# Mutating a nanobody against a Bacteroidota cytoplasmic protein

Target, a cytoplasmic protein from Bacteroidota: MEELHPEILKEICQVEMPFGKYKGTILADLPISYLEWFHRQGMPKGKLGMQLSTIYEIKLNGLMDLLAPIRGKVREEKMKRKVYRF

Starting nanobody (each chain is numbered sequentially): EVQLQESGGGLVQAGGSLRLSCAASGSDVIPLFMGWYRQAPGKQREVVAVIYSDGSIYYVDSVKGRFTISRDNAKNTVYLQMNSLKPEDTAVYYCNVLRNGPKPSTEWGKGTLVTVSS

The two are predicted to dock like this:
């Protein structure tokens, strides 16, 4: 049984592509054409594959606006983390 | 196989209220989100309201304060209470879910027509 990732929507908004043409790009920002290539060839195994599959499904169905509130929360958490260290 | 059943649409006067329901059958896994989308004639489908698996909620600005989304996890059902309806709310309303998993999937309902007359 594959592990369910309940935080996957947050993950795709902050995790960067670890390799390839779009290395360093936030997964949610990957172009649909690049995600389609993975879909056709087979998604990577494990966590990255689930993340790419999830953002692919979101983009394919025109649901990107649903990520906006999550992106705001990610920005706020980064700000809090920096302030807390001081 | 999961099927979505929408109900509650109809014709209503401006200022009136309707309550939409969407029941999902066939799965106990809580979706990543459940929500309502709408499409008016000649326009692109737009998000209206969404409830996420963590219980957080999103509304498009044009419905904030007028529409309320809620979920009954025991029945795997999402509701949209629509108050203070305006003619610009006229559209086909679709229920939508995004399922978690190694092969996530999006399911759409058949749609229910809401017509708001002035």
């Amino acid at each position: 049984m594959e592990e369910l990732h309940p935080e996957i929507l947050k993950e795709i908004c902050q995790v960067e592509m670890p390799f390839g043409k779009y290395k360093g790009t936030i997964l949610a920002d990957l172009p649909i054409s690049y995600l389609e290539w993975f879909h056709r060839q087979g998604m990577p195994k494990g966590k990255l594959g689930m993340q790419l599959s999830t953002i692919y499904e979101i983009k394919l169905n025109g649901l990107m606006d649903l990520l906006a509130p999550i992106r705001g929360k990610v920005r706020e958490e980064k700000m809090k983390r920096k302030v807390y260290r001081f | 196989e999961v099927q979505l059943q929408e109900s509650g649409g109809g014709l209503v006067q401006a200022g009136g209220s309707l309550r939409l329901s969407c029941a999902a059958s066939g799965s106990d896994v809580i979706p990543l989100f459940m929500g309502w989308y709408r499409q008016a004639p000649g326009k692109q489908r737009e998000v209206v309201a969404v409830i996420y698996s963590d219980g957080s909620i999103y509304y498009v600005d044009s419905v904030k304060g007028r529409f309320t989304i809620s979920r009954d996890n025991a029945k795997n059902t999402v509701y949209l209470q629509m108050n203070s309806l305006k003619p610009e709310d006229t559209a086909v309303y679709y229920c939508n879910v995004l399922r978690n998993g190694p092969k996530p999937s999006t399911e759409w309902g058949k749609g229910t027509l809401v017509t708001v007359s002035s």

Every structure and binding outcome here is computed rather than measured.

## V29S + I30S + N100I

Problem. Does V29S + I30S + N100I weaken or strengthen association with the target?

Solution. It weakens predicted association. In CDR3, Ile100 adds packing against target Ile8 and Thr54 but loses Asn100's hydrogen bond to the target's His5 backbone. Neither CDR1 serine makes a lasting contact. The lost bond may matter, though no mutation is isolated. The starting nanobody remains the working design.

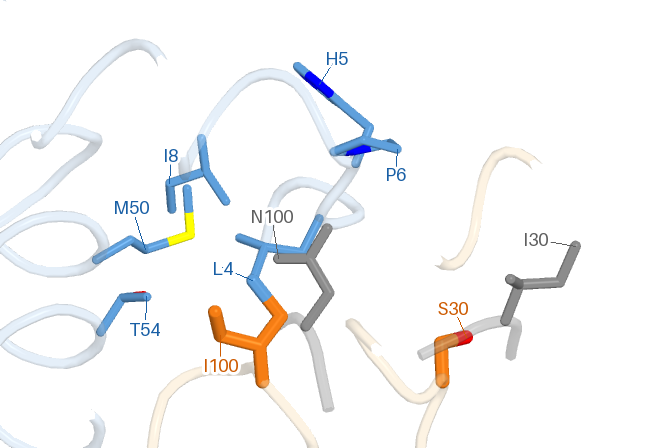
N100I and I30S near target Leu4, His5 and Ile8, with old side chains gray, new ones orange and target residues blue. The close-ups each come from a single predicted structure, whose polar contacts are dashed; the text follows the consensus of the predictions, so the two can differ.

## S53I + L98K + P102K

Problem. Could S53I + L98K + P102K boost affinity?

Solution. No, predicted affinity falls sharply, and the binder cannot be placed reliably. Binder Leu98 normally rests against target Ile58, so a lysine there may bury a charge, but there are no trustworthy new contacts to confirm this.

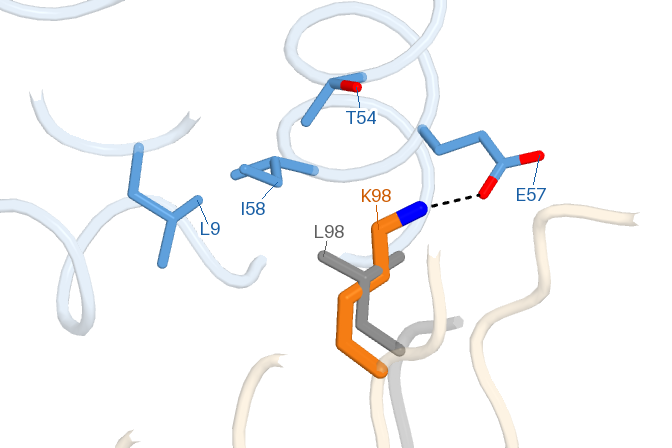
L98K near target Thr54, Glu57 and Ile58.

## D28L + V29S + N96I

Problem. What does D28L + V29S + N96I do to binding?

Solution. It strengthens predicted binding. Binder Asn96 only grazes target Leu63, whereas Ile96 packs against it, plausibly a better match for that nonpolar side chain. In CDR1, Ser29 engages target Leu4 more than valine does, while position 28 still has no lasting contact. All three mutations enter the working design.

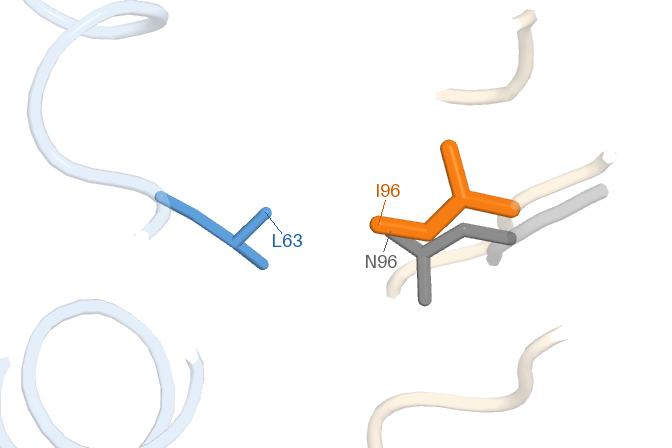
N96I beside target Leu63.

## Y52I + I96L + N100T + T106A

Problem. Is binding diminished in the Y52I + I96L + N100T + T106A candidate?

Solution. Yes, predicted binding is diminished. Binder Ile52 keeps target Leu9 but loses tyrosine's packing on Ile70 and hydrogen bond to the Leu66 backbone. Binder Ala106 gives up threonine's side-chain bonds to target Glu57 and Asn61. Losing both hydroxyls probably outweighs the new bond from binder Thr100 to target Thr54. Binder Leu96 still meets target Leu63.

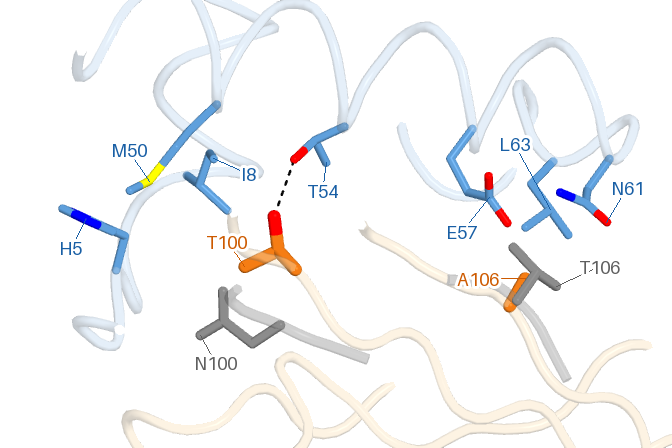
T106A and N100T near target Thr54, Glu57 and Asn61.

## Y52G + S56L + N100Y + P104V

Problem. Does Y52G + S56L + N100Y + P104V weaken or strengthen association?

Solution. It greatly weakens modelled association, and the binder shifts. Its Gly52 has no side chain to reach target Leu9, Leu66 or Ile70, a likely cost. Binder Leu56 trades serine's hydrogen bond to target Lys73 for packing on Ile70. New CDR3 contacts, from Tyr100 to target His5 and Met50 and from Val104 to target Glu57, do not compensate.

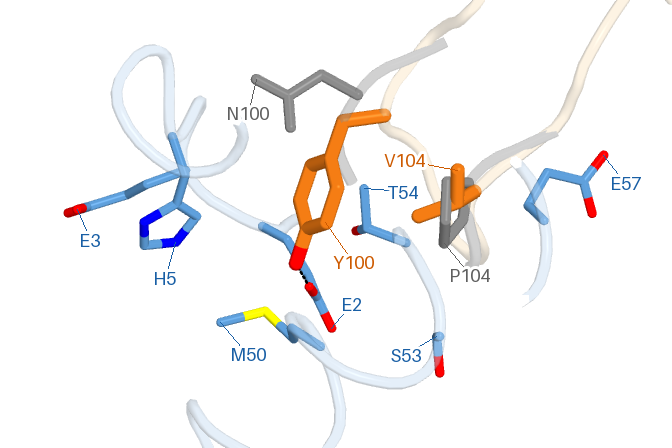
N100Y and P104V near target His5, Met50 and Glu57.

## I30S + N100I + G101L

Problem. Could I30S + N100I + G101L boost affinity?

Solution. No, predicted affinity stays about level. Binder position 100 moves from target Leu4 to Ile8 and Met50, while binder Leu101 takes over Leu4, which Ser30 only brushes. The extra nonpolar packing brings no clear benefit, and the working design is unchanged.

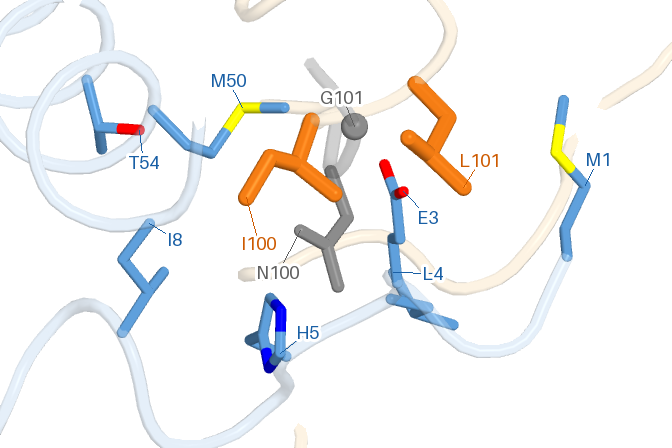
N100I and G101L near target Leu4, Ile8 and Met50.

## I30S + N100I + G101L + P102G

Problem. What does I30S + N100I + G101L + P102G do to binding?

Solution. It greatly strengthens predicted binding. Only P102G separates this candidate from the previous one, so it makes the difference in this background. Glycine, like the proline it replaces, hardly touches the target; its flexibility probably lets CDR3 settle differently.

Binder Ile100 now pairs backbone to backbone with target Glu3. Target Glu2 gains packing from binder Leu101 and hydrogen bonds from Ser29 and Ser30. Although several contacts with target Leu66 disappear, all four mutations join the working design.

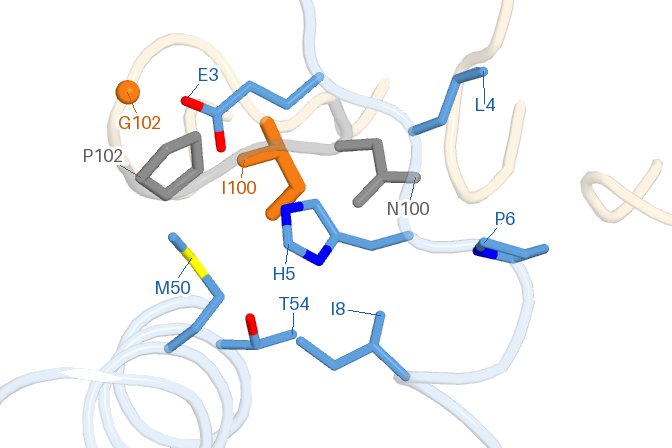
N100I and P102G near target Glu3, His5 and Met50.

## L28H + Y58R + L98F

Problem. Is binding diminished by L28H + Y58R + L98F?

Solution. Yes, computed binding is diminished. Binder Phe98 extends beyond target Ile58 to Thr54 and Glu57, and binder Arg58 adds a bond to the target's Asp65 backbone. In CDR1, however, His28 makes no lasting contact, and Ser29 and Ser30 release target Glu2. Those lost bonds may outweigh the gains.

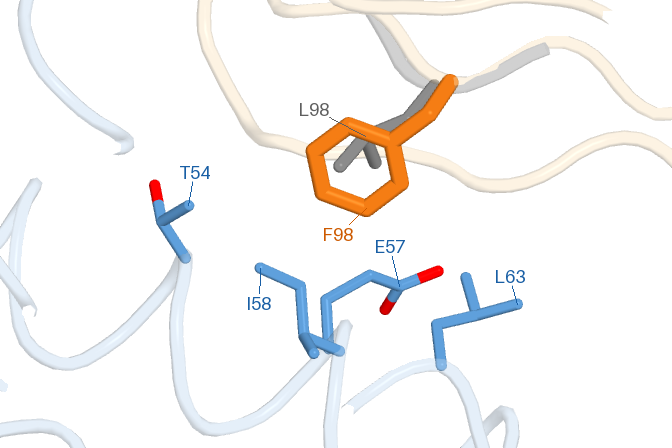
L98F near target Thr54, Glu57 and Ile58.

## Y52G + Y58K + T106F

Problem. Does Y52G + Y58K + T106F weaken or strengthen association?

Solution. It weakens predicted association severely, leaving no dependable model of the complex. The binder loses two rings that lie against target Pro69, along with the hydroxyl that bonds to target Glu57 and Asn61. Any of these losses could contribute.

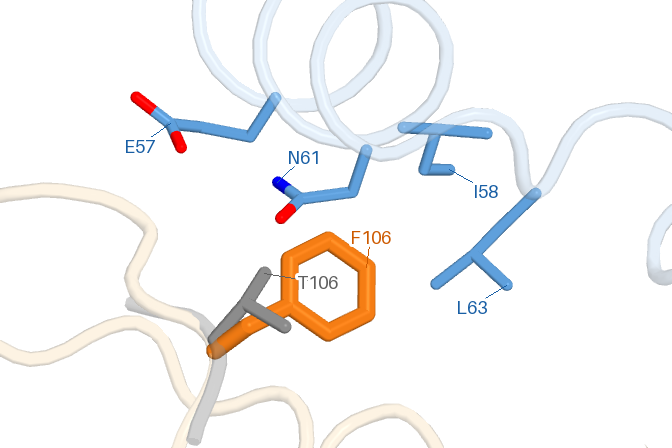
T106F near target Glu57, Asn61 and Leu63.

## P31V + L32Y + F33N

Problem. Could P31V + L32Y + F33N boost affinity?

Solution. No, a large drop is predicted. Binder Tyr32 loses leucine's packing on target His5, Ile8 and Leu9, and binder Asn33 loses phenylalanine's on target Leu63 and Leu66. These mostly nonpolar surfaces seem ill suited to the more polar replacements. Binder Val31 reaches target Leu4, but CDR1's bonds to target Glu2 vanish.

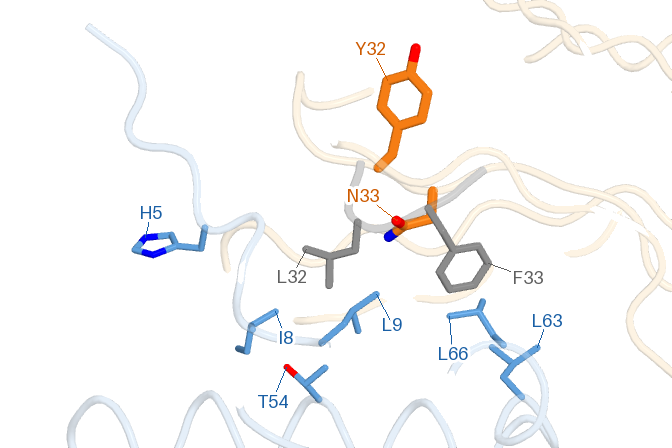
L32Y and F33N near target Ile8, Leu9, Leu63 and Leu66.

## L28Q + S30R + F33N

Problem. What does L28Q + S30R + F33N do to binding?

Solution. It greatly weakens predicted binding, even though binder Arg30 forms a salt bridge with target Glu3. The binder shifts: its Asn33 again abandons target Leu63 and Leu66, and its Leu32 leaves target Ile8 and Leu9. One charge pair apparently cannot replace this hydrophobic packing.

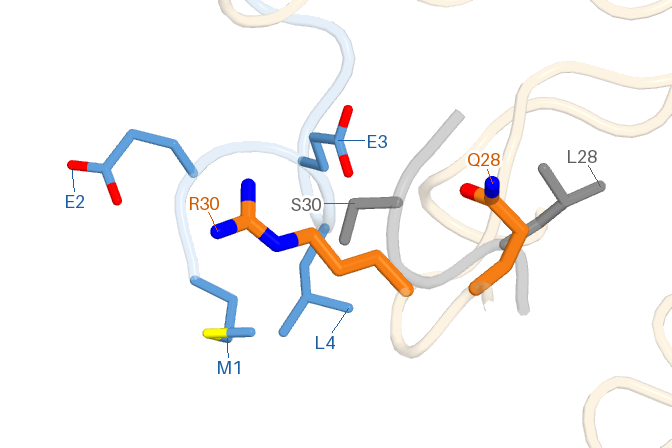
S30R and L28Q near target Glu2 and Glu3.

## S30F + P31K + Y58R + L101Y

Problem. Is binding diminished by S30F + P31K + Y58R + L101Y?

Solution. Yes, modelled binding is much diminished. Binder Phe30 meets target Pro6, while binder Lys31 and Tyr101 find no stable partner. Target Glu2 loses packing from binder position 101 and backbone bonds from 29 and 30, a plausible cause. Binder Arg58 again bonds to the target's Asp65 backbone without rescuing the candidate.

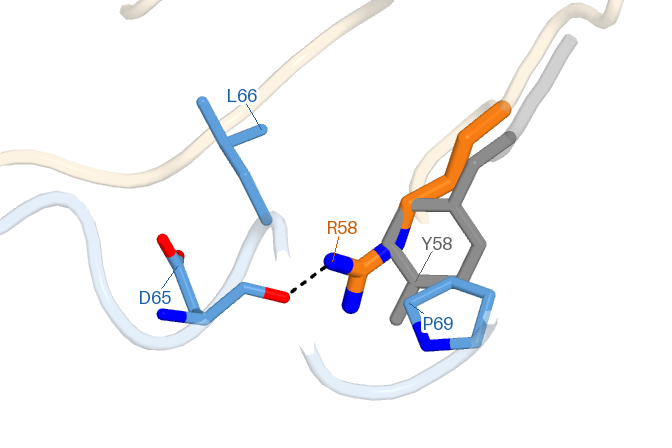
Y58R near target Asp65, Leu66 and Pro69.

## L32F + L98I + G102Q

Problem. Does L32F + L98I + G102Q weaken or strengthen association?

Solution. It greatly weakens predicted association. The binder shifts, its Phe32 loses leucine's contacts, and its position 98 moves from target Ile58 to Leu63 and Leu66. Binder Gln102 has no lasting partner, and CDR1 releases target Glu2. Since phenylalanine, like tyrosine, disengages at position 32, shape may matter more there than polarity.

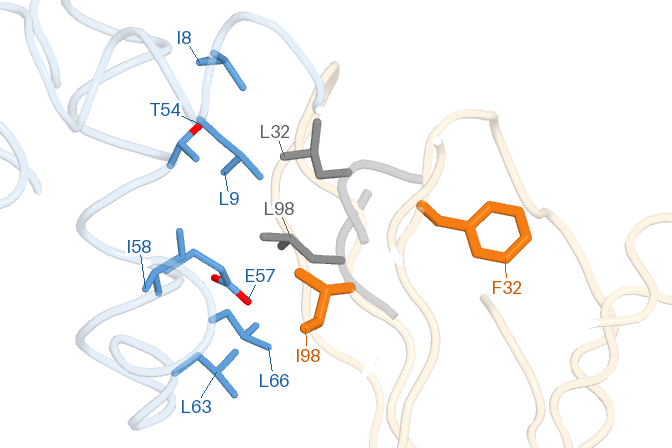
L32F and L98I near target Ile8, Leu9, Ile58 and Leu63.

## S30Y + F33V + I96L + G102Y

Problem. Could S30Y + F33V + I96L + G102Y boost affinity?

Solution. No, affinity is expected to hold steady. Binder Val33, unlike asparagine, keeps target Leu66, and binder Leu96 keeps target Leu63. Binder Tyr30 adds packing on target Leu4, perhaps offsetting Ile100's lost bond to target Glu3. Binder Tyr102 merely skims target Met50. The working design stays unchanged.

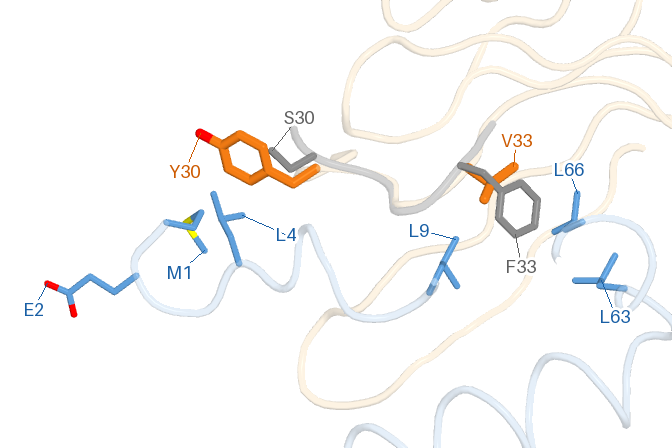
F33V and S30Y near target Leu4, Leu63 and Leu66.

## S30W + S53G + S105T

Problem. What does S30W + S53G + S105T do to binding?

Solution. It strengthens predicted binding. Binder Trp30 keeps the backbone bond to target Glu2 and adds packing across Glu2, Glu3 and Leu4. Binder Gly102 gains a backbone bond to target Glu3, though Ser29 loses its side-chain bond to Glu2. Binder Gly53 and Thr105 make little or no contact, so the broad tryptophan ring is the likeliest contributor, although it is not tested alone. All three mutations are carried forward.

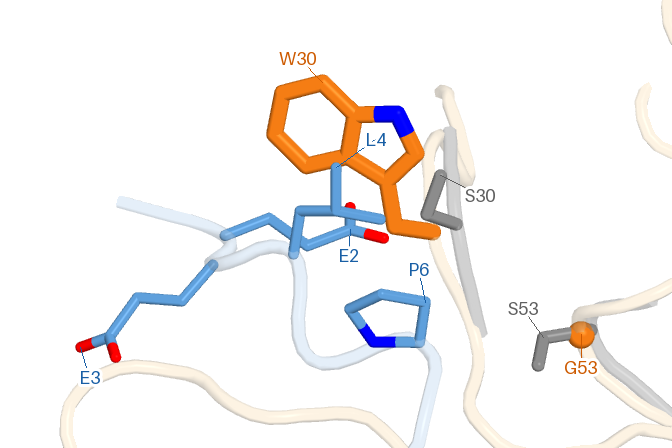
S30W and S53G near target Glu2, Glu3, Leu4 and Pro6.

## L28Y + L32F + Y52F

Problem. Is binding diminished by L28Y + L32F + Y52F?

Solution. Yes, predicted binding falls steeply. The binder shifts, its Tyr28 and Phe32 make no lasting contact, and its Trp30 leaves target Glu2. Without the hydroxyl, binder Phe52 cannot bond to the target's Leu66 backbone, and it exchanges target Pro69 and Ile70 for Pro6. Either new phenylalanine could be costly.

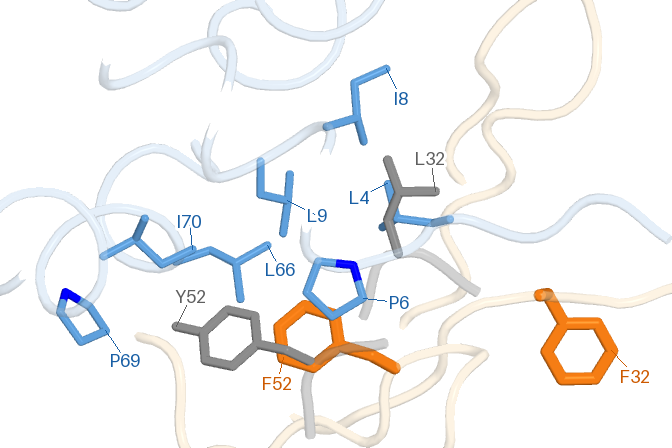
Y52F and L32F near target Pro6, Leu9, Leu66 and Ile70.

## What this target wants

The best design carries D28L + V29S + I30W + S53G + N96I + N100I + G101L + P102G + S105T. Its interface is confidently modelled, and it is predicted to bind far better than the starting nanobody.

Final sequence: EVQLQESGGGLVQAGGSLRLSCAASGSLSWPLFMGWYRQAPGKQREVVAVIYGDGSIYYVDSVKGRFTISRDNAKNTVYLQMNSLKPEDTAVYYCIVLRILGKPTTEWGKGTLVTVSS

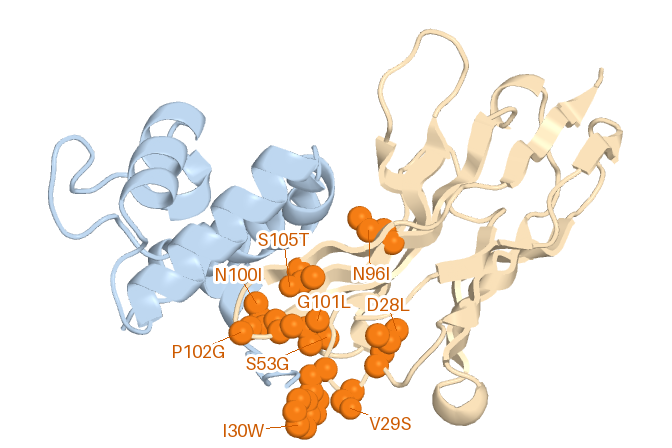
The final complex, with the target pale blue, the binder pale orange and side chains that differ from the start as orange spheres.

The predictions favor nonpolar side chains against the target's helices: binder Leu32 on target Ile8 and Leu9, Phe33 on target Leu63 and Leu66, Ile96 on target Leu63, and Leu98 on target Ile58. They also favor hydroxyls at binder Tyr52 and Thr106, which bond to the target's Leu66 backbone and to its Glu57 and Asn61, respectively.

At the target's N-terminal loop, they favor backbone hydrogen bonds to Glu2 and Glu3, supported by binder Ser29, Trp30, Ile100 and Leu101, with glycine in place of proline at 102.

Judging from mutations made in combination, they disfavor aromatic rings at binder position 32, asparagine at 33, positive charge at 58 or 98, and replacing Tyr52 or Thr106.